Designing a minibinder against MaoC

The binder covers a patch of MaoC, a protein from Thermoplasmatales archaeon E-plasma, made mostly of loops with some helix alongside. Nothing here is measured in a lab: the structures are predictions, and each effect is judged by how the predicted interface scores.

Target sequence: MTAEEKTTEGRTITETDLVMFSYFTGDWTYLHTDREMAEKSIFGERVAHGYLTLSVSLGLMIRSGAINTNVFMALKSIERVSFLEPVKIGDTLTVSYSAERRESKSGSVVVTLSAKTFNQRKECVMEFVTVHLEKNR

Starting binder, 88 residues: GIRELLEEAYDILMEMYRRNDTKDERLREELRRAVKRIIEYSERTGALSEQTVASFFYLLDKVENPDRLSMSSIYYAIRWVRRLIAEA

A model of the two together, with the target as the first chain:
Amino acid sequence: MTAEEKTTEGRTITETDLVMFSYFTGDWTYLHTDREMAEKSIFGERVAHGYLTLSVSLGLMIRSGAINTNVFMALKSIERVSFLEPVKIGDTLTVSYSAERRESKSGSVVVTLSAKTFNQRKECVMEFVTVHLEKNR
Amino acid sequence: GIRELLEEAYDILMEMYRRNDTKDERLREELRRAVKRIIEYSERTGALSEQTVASFFYLLDKVENPDRLSMSSIYYAIRWVRRLIAEA
Repeated sequence: MTAEEKTTEGRTITETDLVMFSYFTGDWTYLHTDREMAEKSIFGERVAHGYLTLSVSLGLMIRSGAINTNVFMALKSIERVSFLEPVKIGDTLTVSYSAERRESKSGSVVVTLSAKTFNQRKECVMEFVTVHLEKNR
Repeated sequence: GIRELLEEAYDILMEMYRRNDTKDERLREELRRAVKRIIEYSERTGALSEQTVASFFYLLDKVENPDRLSMSSIYYAIRWVRRLIAEA
């Protein structure tokens, strides 16, 4: 069954996000954390971790109702993630996605989310697919 | 040397910028070759830092993949390469 495309609310990426994500994950790569060094890079400023962008994008979809959290069982896989443009402090992200649901032989529901994350300039910064499991009852 | 290679890449980037066109196959191929020469020269000679070479690999990846080279990418690359030339 094909679901209609939905678009989430926006979420602005902040310096706090980059710092907290670096602290939480242990990924202090200079492109995310060192303003002076990042300014010398092709990006010209600090950029968000790809994983941060993915995590925020998943959160936006969940808040928009992409997965029924009352029956959520597991995140099964994340597939074909492509990081297309850097995400910088001050960028506001939205996600446009479609959900396809298919009942499995075991009676669970397999939810496939096909998604694109955009910035405030309407540039696609990331494309990805996630597969979740929901219980049917 | 490295300055001349950087100037070649800069000239190509500036032409793309002036034309507002990232899809011209000739210019994309010229840029790909110029960036590869910079990387190869630097890997052989150490002319550029490892971080700078990594940024050229990022640019090369954008040039080699369909629809990944945006005007934003060109704009940032121009500013960055101009700085590298000034420091060479």

On one side of the patch, the target's K40, S41, I42 and F43 run past Y30. On the other lies its loop from S82 to K88, with E123 nearby. The binder faces them with helices 3 and 4 and the connecting loop. Each trial makes substitutions in the template, meaning the best design so far.

Trial 1. S55->L and A77->L enlarge two small binder residues: S55 on helix 3 rests against the target's I42, and A77 on helix 4 only grazes it. The variant scores below the template, with no reliable placement on the target. Two leucines may crowd I42, though their effects cannot be separated.

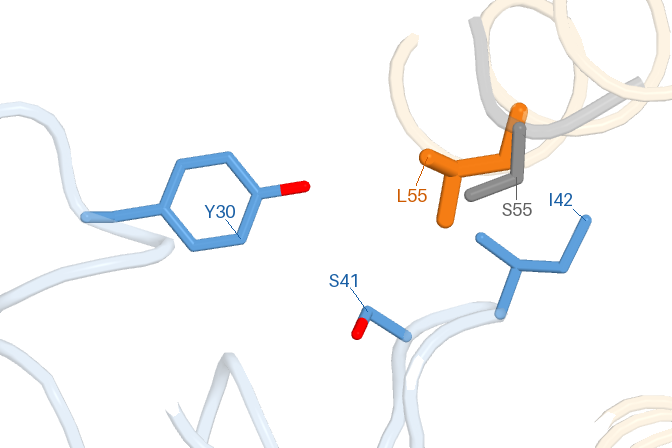
S55->L near the target's Y30, S41 and I42, with the old side chain gray, the new one orange and target residues blue. The close-ups each come from a single predicted structure, whose polar contacts are dashed; a bond that most other predictions lack is treated as absent in the text.

Trial 2. Y58->Q replaces a helix 3 ring that lies against the target's I42 and F43. Glutamine scores below tyrosine, and the predicted docking becomes uncertain. A flexible, polar amide is probably a poor cover for these two hydrophobic side chains.

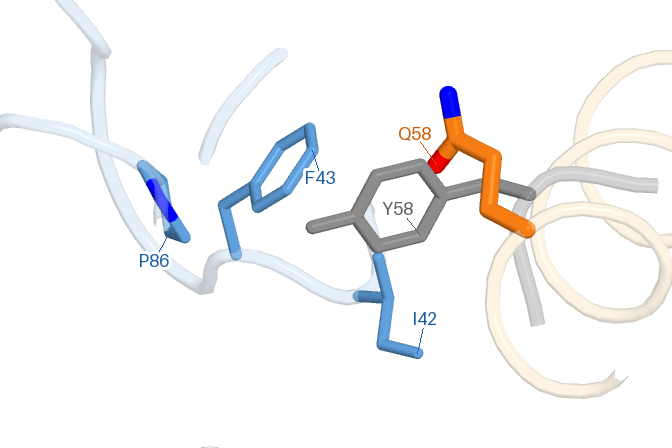
Y58->Q beside the target's I42, F43 and P86.

Trial 3. S55->I and Y58->I put branched hydrocarbons at both positions, where serine touches the target's I42 and tyrosine touches I42 and F43. The pair scores below the template and yields no dependable pose. Hydrophobicity alone seems insufficient: the cost could be extra bulk at 55, the missing ring at 58, or both.

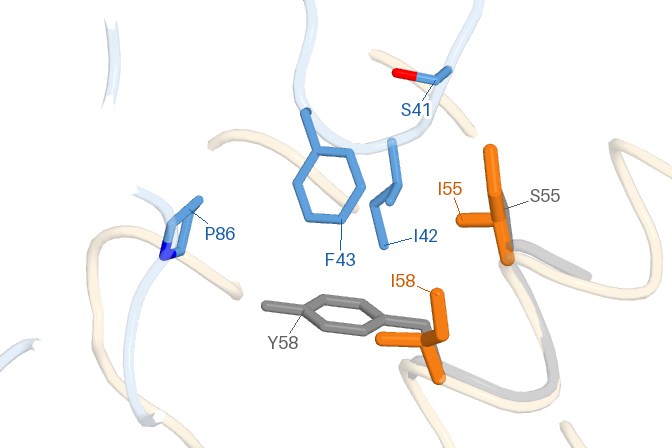
S55->I and Y58->I, laid onto the template's pose, with the target's S41, I42, F43 and P86.

Trial 4. W80->L removes a helix 4 tryptophan that lies on the target's S41 and I42 and hydrogen-bonds to the backbone of K40. The result scores below the template, and its binding mode is unresolved. Leucine offers neither a broad, flat face nor a hydrogen-bond donor, and either loss might matter.

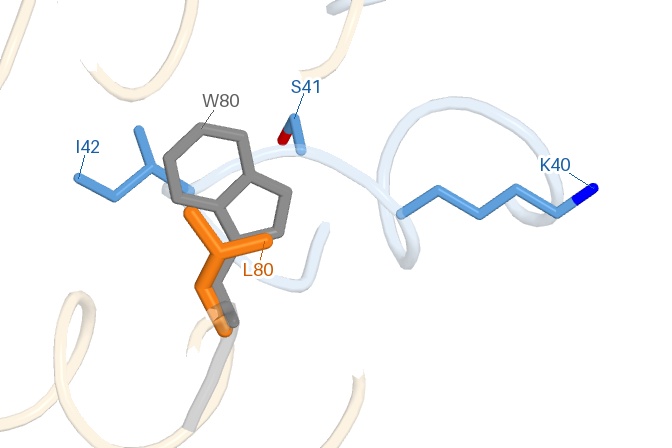
W80->L next to the target's K40, S41 and I42.

Trial 5. S55->L is paired with Y76->F on helix 4. The serine contacts the target's I42, while the tyrosine brushes I42, F43 and K88. This combination scores below the template, without a trustworthy pose. Suspicion falls on leucine 55, shared with trial 1, but the lost tyrosine hydroxyl cannot be excluded.

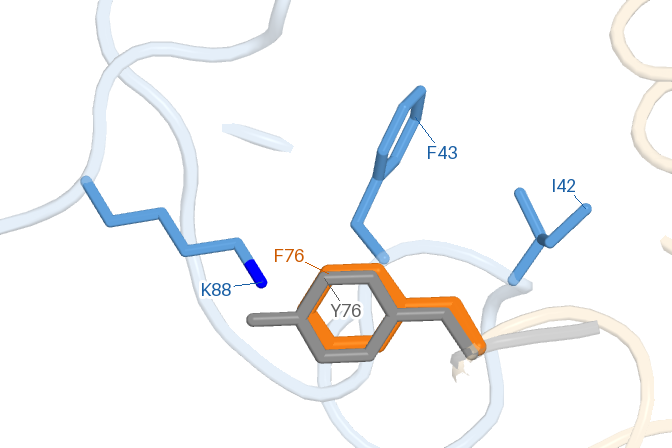
Y76->F, laid onto the template's pose, with the target's I42, F43 and K88.

Trial 6. S73->P and Y76->L alter two light contacts on helix 4, serine's with the target's E85 and tyrosine's with I42, F43 and K88. The variant scores about level with the template and is not kept. Both contacts stay light, with leucine also reaching P86, and the binder's S72 moves its hydrogen bond from the target's E123 to E85. Position 76 apparently does not require a ring.

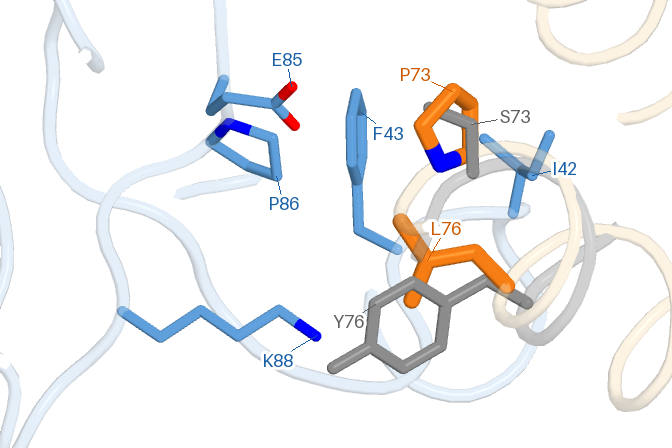
Y76->L and S73->P facing the target's I42, F43, E85, P86 and K88.

Trial 7. Y58->H shrinks the ring on the target's I42 and F43. With it, R68->E reverses the charge of a binder loop residue that lies on the target's L84 and hydrogen-bonds to the backbone of F83. Together they score below the template, and no convincing complex emerges. Histidine may be too small and polar, or glutamate may be unwelcome near the target's E85.

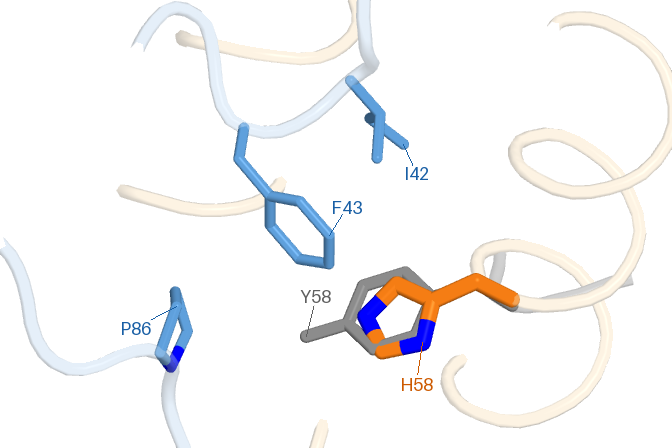
Y58->H with the target's I42, F43 and P86.

Trial 8. S55->D adds a carboxylate where serine touches the target's I42, and W80->F trims the ring that covers S41 and I42 and bonds to the K40 backbone. This pair scores above the template and replaces it. Aspartate contacts S41 and I42 and hydrogen-bonds to the I42 backbone, while phenylalanine keeps the packing but gives up the K40 bond. The binder's R83 now rests on K40 and bonds to its backbone, and the binder's Q51 bonds to the target's Y30. Neither substitution can take the credit alone, but the tryptophan's hydrogen bond looks replaceable.

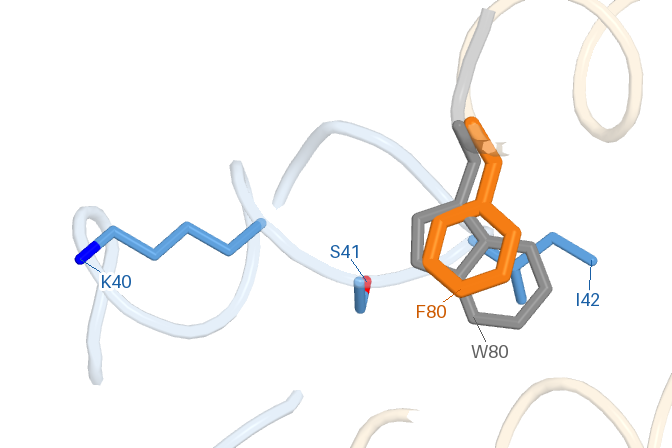
W80->F against the target's K40, S41 and I42.

Trial 9. Y58->W enlarges the ring over the target's I42 and F43. The two rings score about alike, so tyrosine stays. Tryptophan covers the same residues; elsewhere, the binder's Y76 gains packing on the target's P86 but loses a hydrogen bond to K88, and R68 loses its backbone bond. Either large aromatic seems adequate.

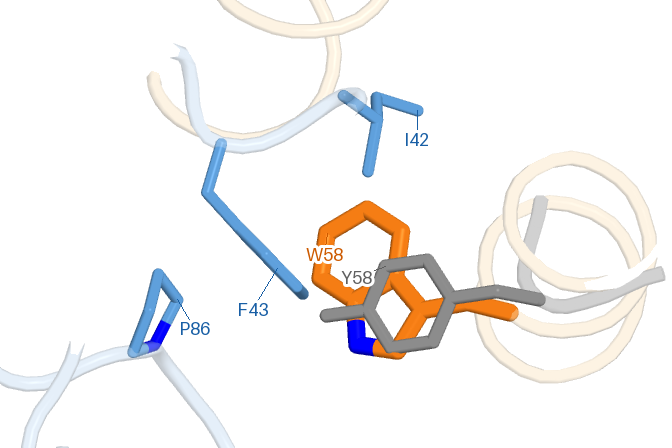
Y58->W over the target's I42, F43 and P86.

Trial 10. A77->V adds two methyl groups to an alanine that just reaches the target's I42. The score hardly moves, and the template stands. Valine does settle against I42, the binder's Y76 shifts from the target's K88 toward I42 and P86, and the binder's S73 bonds to E85. These gains and losses may cancel.

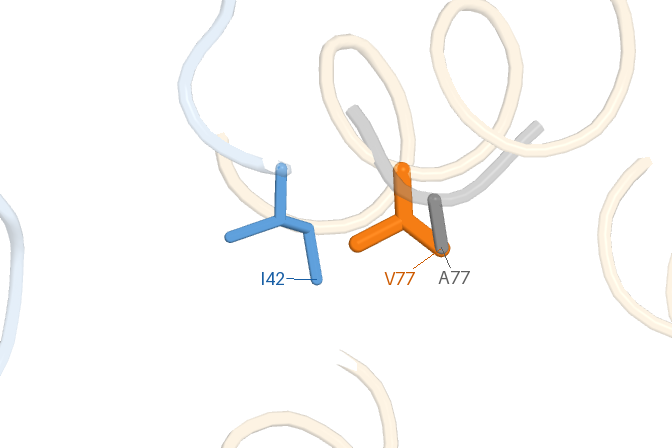
A77->V beside the target's I42.

Trial 11. R83->Q shortens and neutralizes the helix 4 arginine that leans on the target's K40 and bonds to its backbone. Glutamine scores on a par with arginine and is not adopted. It only skims the target's E39 and K40, while the binder's S73 gains a bond to E85 and R68 loses its backbone bond. The arginine's contacts appear dispensable.

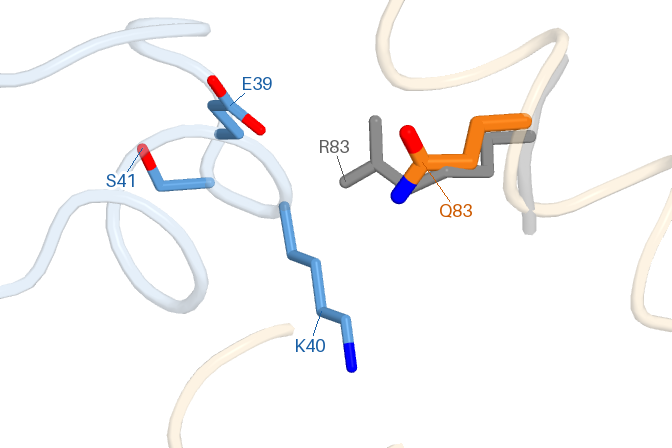
R83->Q near the target's E39, K40 and S41.

Trial 12. S73->I makes a nonpolar residue of the serine that grazes the target's E85. It scores above the template and is carried forward. Isoleucine itself touches L84 and E85 only lightly. Around it, the binder's K62 takes over from R68 in bonding to the target's F83 backbone, R68 turns to S82, and the binder's Y76 trades its K88 bond for packing on P86. The benefit may be indirect, through better seating along this target loop.

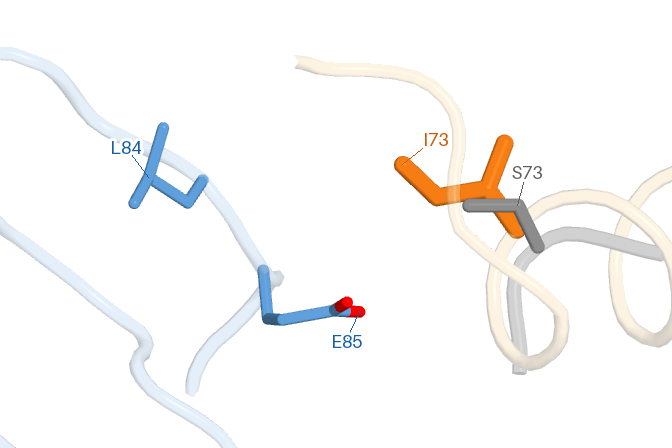
S73->I by the target's L84 and E85.

Trial 13. I73->Q puts an amide in place of that isoleucine, with its light touch on the target's L84 and E85. The variant scores below the template. Glutamine hydrogen-bonds to E85 and the L84 backbone, and the binder's L59 and A77 pack on the target's I42, but the contacts that K62, R68 and Y76 gained in trial 12 disappear. The new bonds may not repay that disruption.

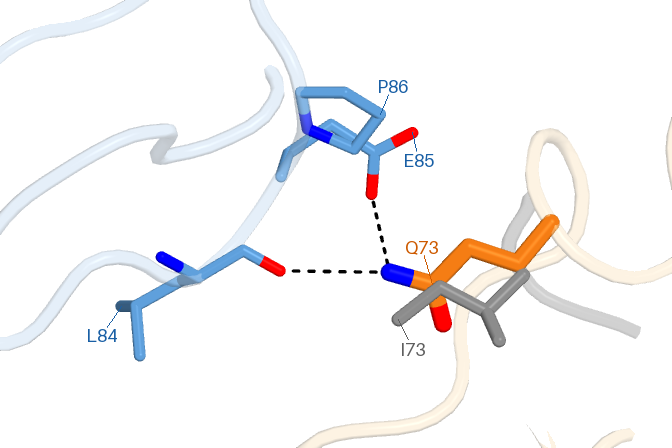
I73->Q with the target's L84, E85 and P86.

Trial 14. D55->V replaces the aspartate that touches the target's S41 and I42 and bonds to the I42 backbone. S70->D changes a binder loop serine that bonds to the target's E85. The design scores far below the template and has no credible pose. Valine's side chain cannot hydrogen-bond, and aspartate 70 would face another negative charge, so either could be responsible.

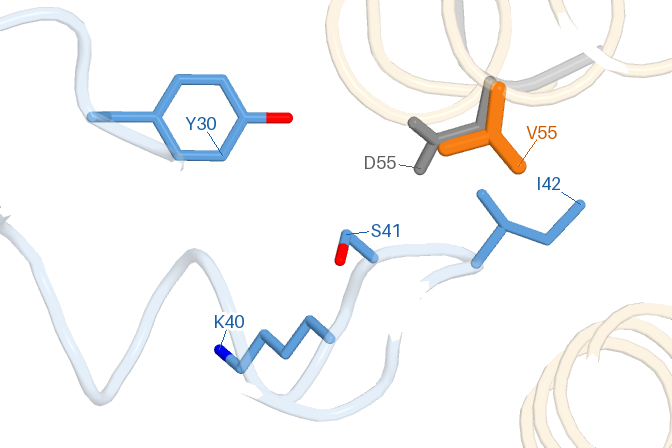
D55->V, laid onto the template's pose, with the target's Y30, K40, S41 and I42.

Trial 15. Y76->M exchanges a ring now resting on the target's I42, P86 and K88 for a flexible, nonpolar chain. Methionine scores above tyrosine and joins the template. It lies against F43 and P86, bridging the two target loops. Its length and flexibility probably let it fit between them better than a rigid ring does.

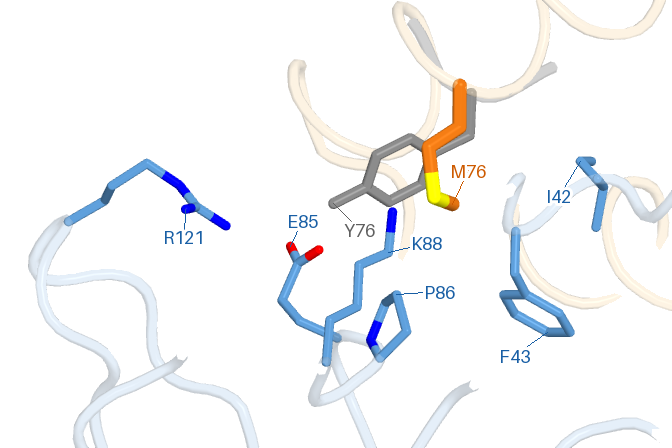
Y76->M among the target's I42, F43, E85, P86, K88 and R121.

Trial 16. S72->K places a positive charge on helix 4, where serine hydrogen-bonds to the target's E123. Lysine scores below serine. It forms a salt bridge with E123 but also comes close to the target's R121, and repulsion plausibly offsets the attraction. Farther away, the binder's Q51 loses its bond to the target's Y30, and R83 loses one to the target's E39 backbone.

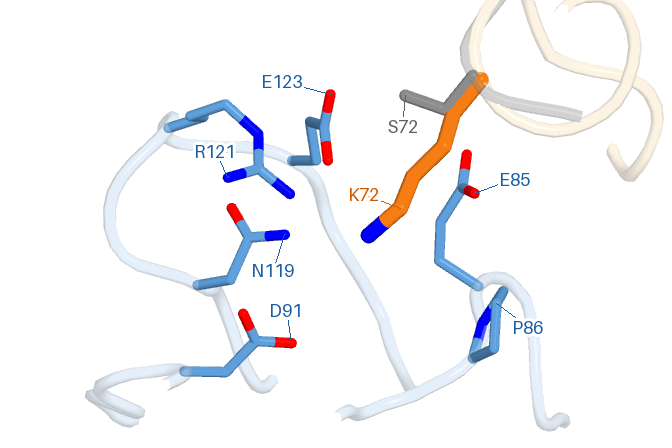
S72->K amid the target's E85, P86, D91, N119, R121 and E123.

Trial 17. D55->S and F80->V shrink two residues that both contact the target's S41 and I42, the aspartate also bonding to the I42 backbone. This variant scores far below the template. Serine keeps the backbone bond and both residues still touch I42, but neither packs against S41, and the same Q51 and R83 bonds vanish as in trial 16. Given trial 4, the missing ring is a likely contributor, though the aspartate may matter too.

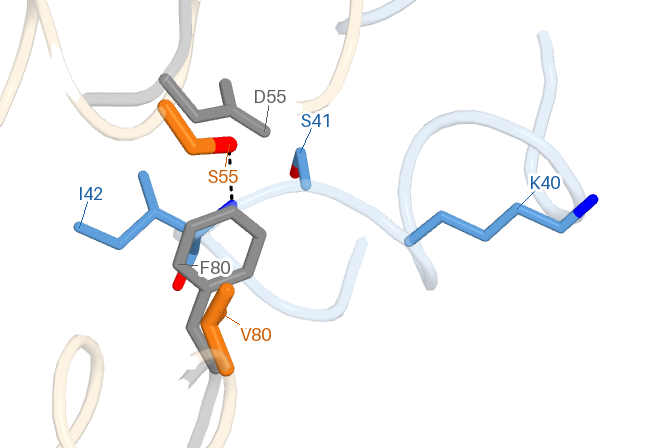
D55->S and F80->V at the target's K40, S41 and I42.

Trial 18. R68->H changes the binder loop arginine that lies on the target's L84 and bonds to S82. The score is essentially unchanged, and arginine remains. Histidine keeps the L84 contact without the S82 bond, suggesting that this bond adds little.

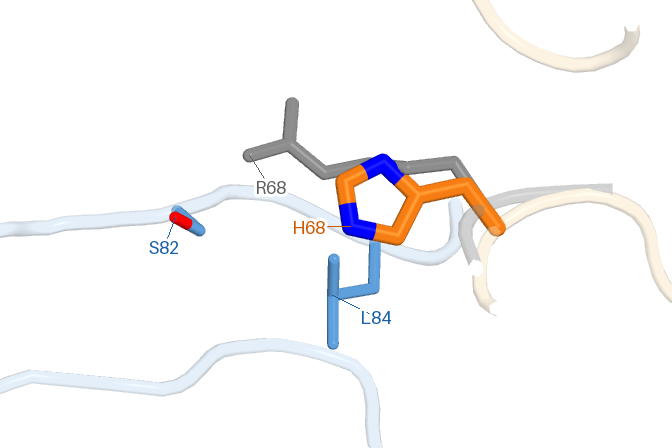
R68->H alongside the target's S82 and L84.

Trial 19. Q51->Y replaces a helix 3 glutamine that touches and hydrogen-bonds to the target's Y30, while I74->V trims a helix 4 residue with no consistent target contact. The pair scores above the template, and both are kept. Tyrosine packs against the target's Y30 and M37, although the Y30 bond is gone, as are the binder's bonds from R68 to S82 and from S72 to E123. Broader nonpolar contact is the likelier explanation, but an indirect effect of valine remains possible.

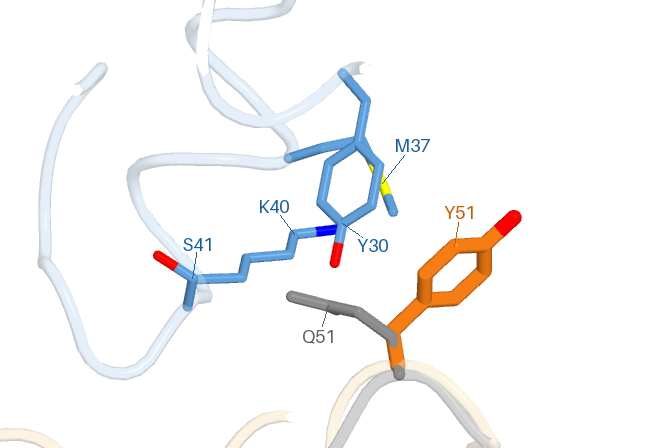
Q51->Y near the target's Y30, M37, K40 and S41.

This last design is the best of the run, scoring far above the start with a confidently predicted interface. It carries Q51->Y, S55->D, S73->I, I74->V, Y76->M and W80->F.

Final binder: GIRELLEEAYDILMEMYRRNDTKDERLREELRRAVKRIIEYSERTGALSEYTVADFFYLLDKVENPDRLSMSIVYMAIRFVRRLIAEA

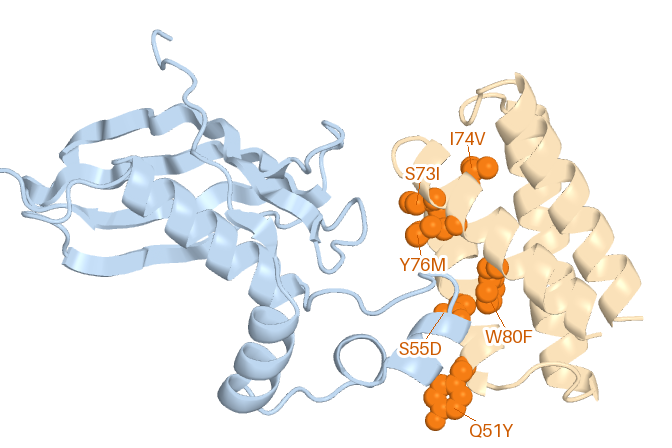
The final complex, with the target pale blue, the binder pale orange and side chains that differ from the start as orange spheres.

The predictions favor a binder built around the target's S41, I42 and F43. They prefer large aromatics at binder positions 58 and 80, with tyrosine or tryptophan at 58, and a small polar residue at 55 that can bond to the I42 backbone. Aspartate 55 with phenylalanine 80 is the best pairing tried. Methionine at 76 links the target's F43 to P86, and tyrosine at 51, tested only with valine 74, extends coverage to Y30 and M37.

Along the other target loop, the predictions favor isoleucine over serine or glutamine at binder position 73. The binder's K62 bonds to the target's F83 and L84 backbone and its S70 to E85, though neither is tested alone. Binder positions 68, 77 and 83 tolerate histidine, valine and glutamine, respectively.

The changes to avoid are smaller, nonaromatic residues at 58 or 80, and lysine at 72, near the target's R121. Hydrophobic residues at 55 and acids at 68 or 70 also look unfavorable, although each appears only alongside another substitution. On this surface, an added hydrogen bond or salt bridge does not by itself improve predicted binding.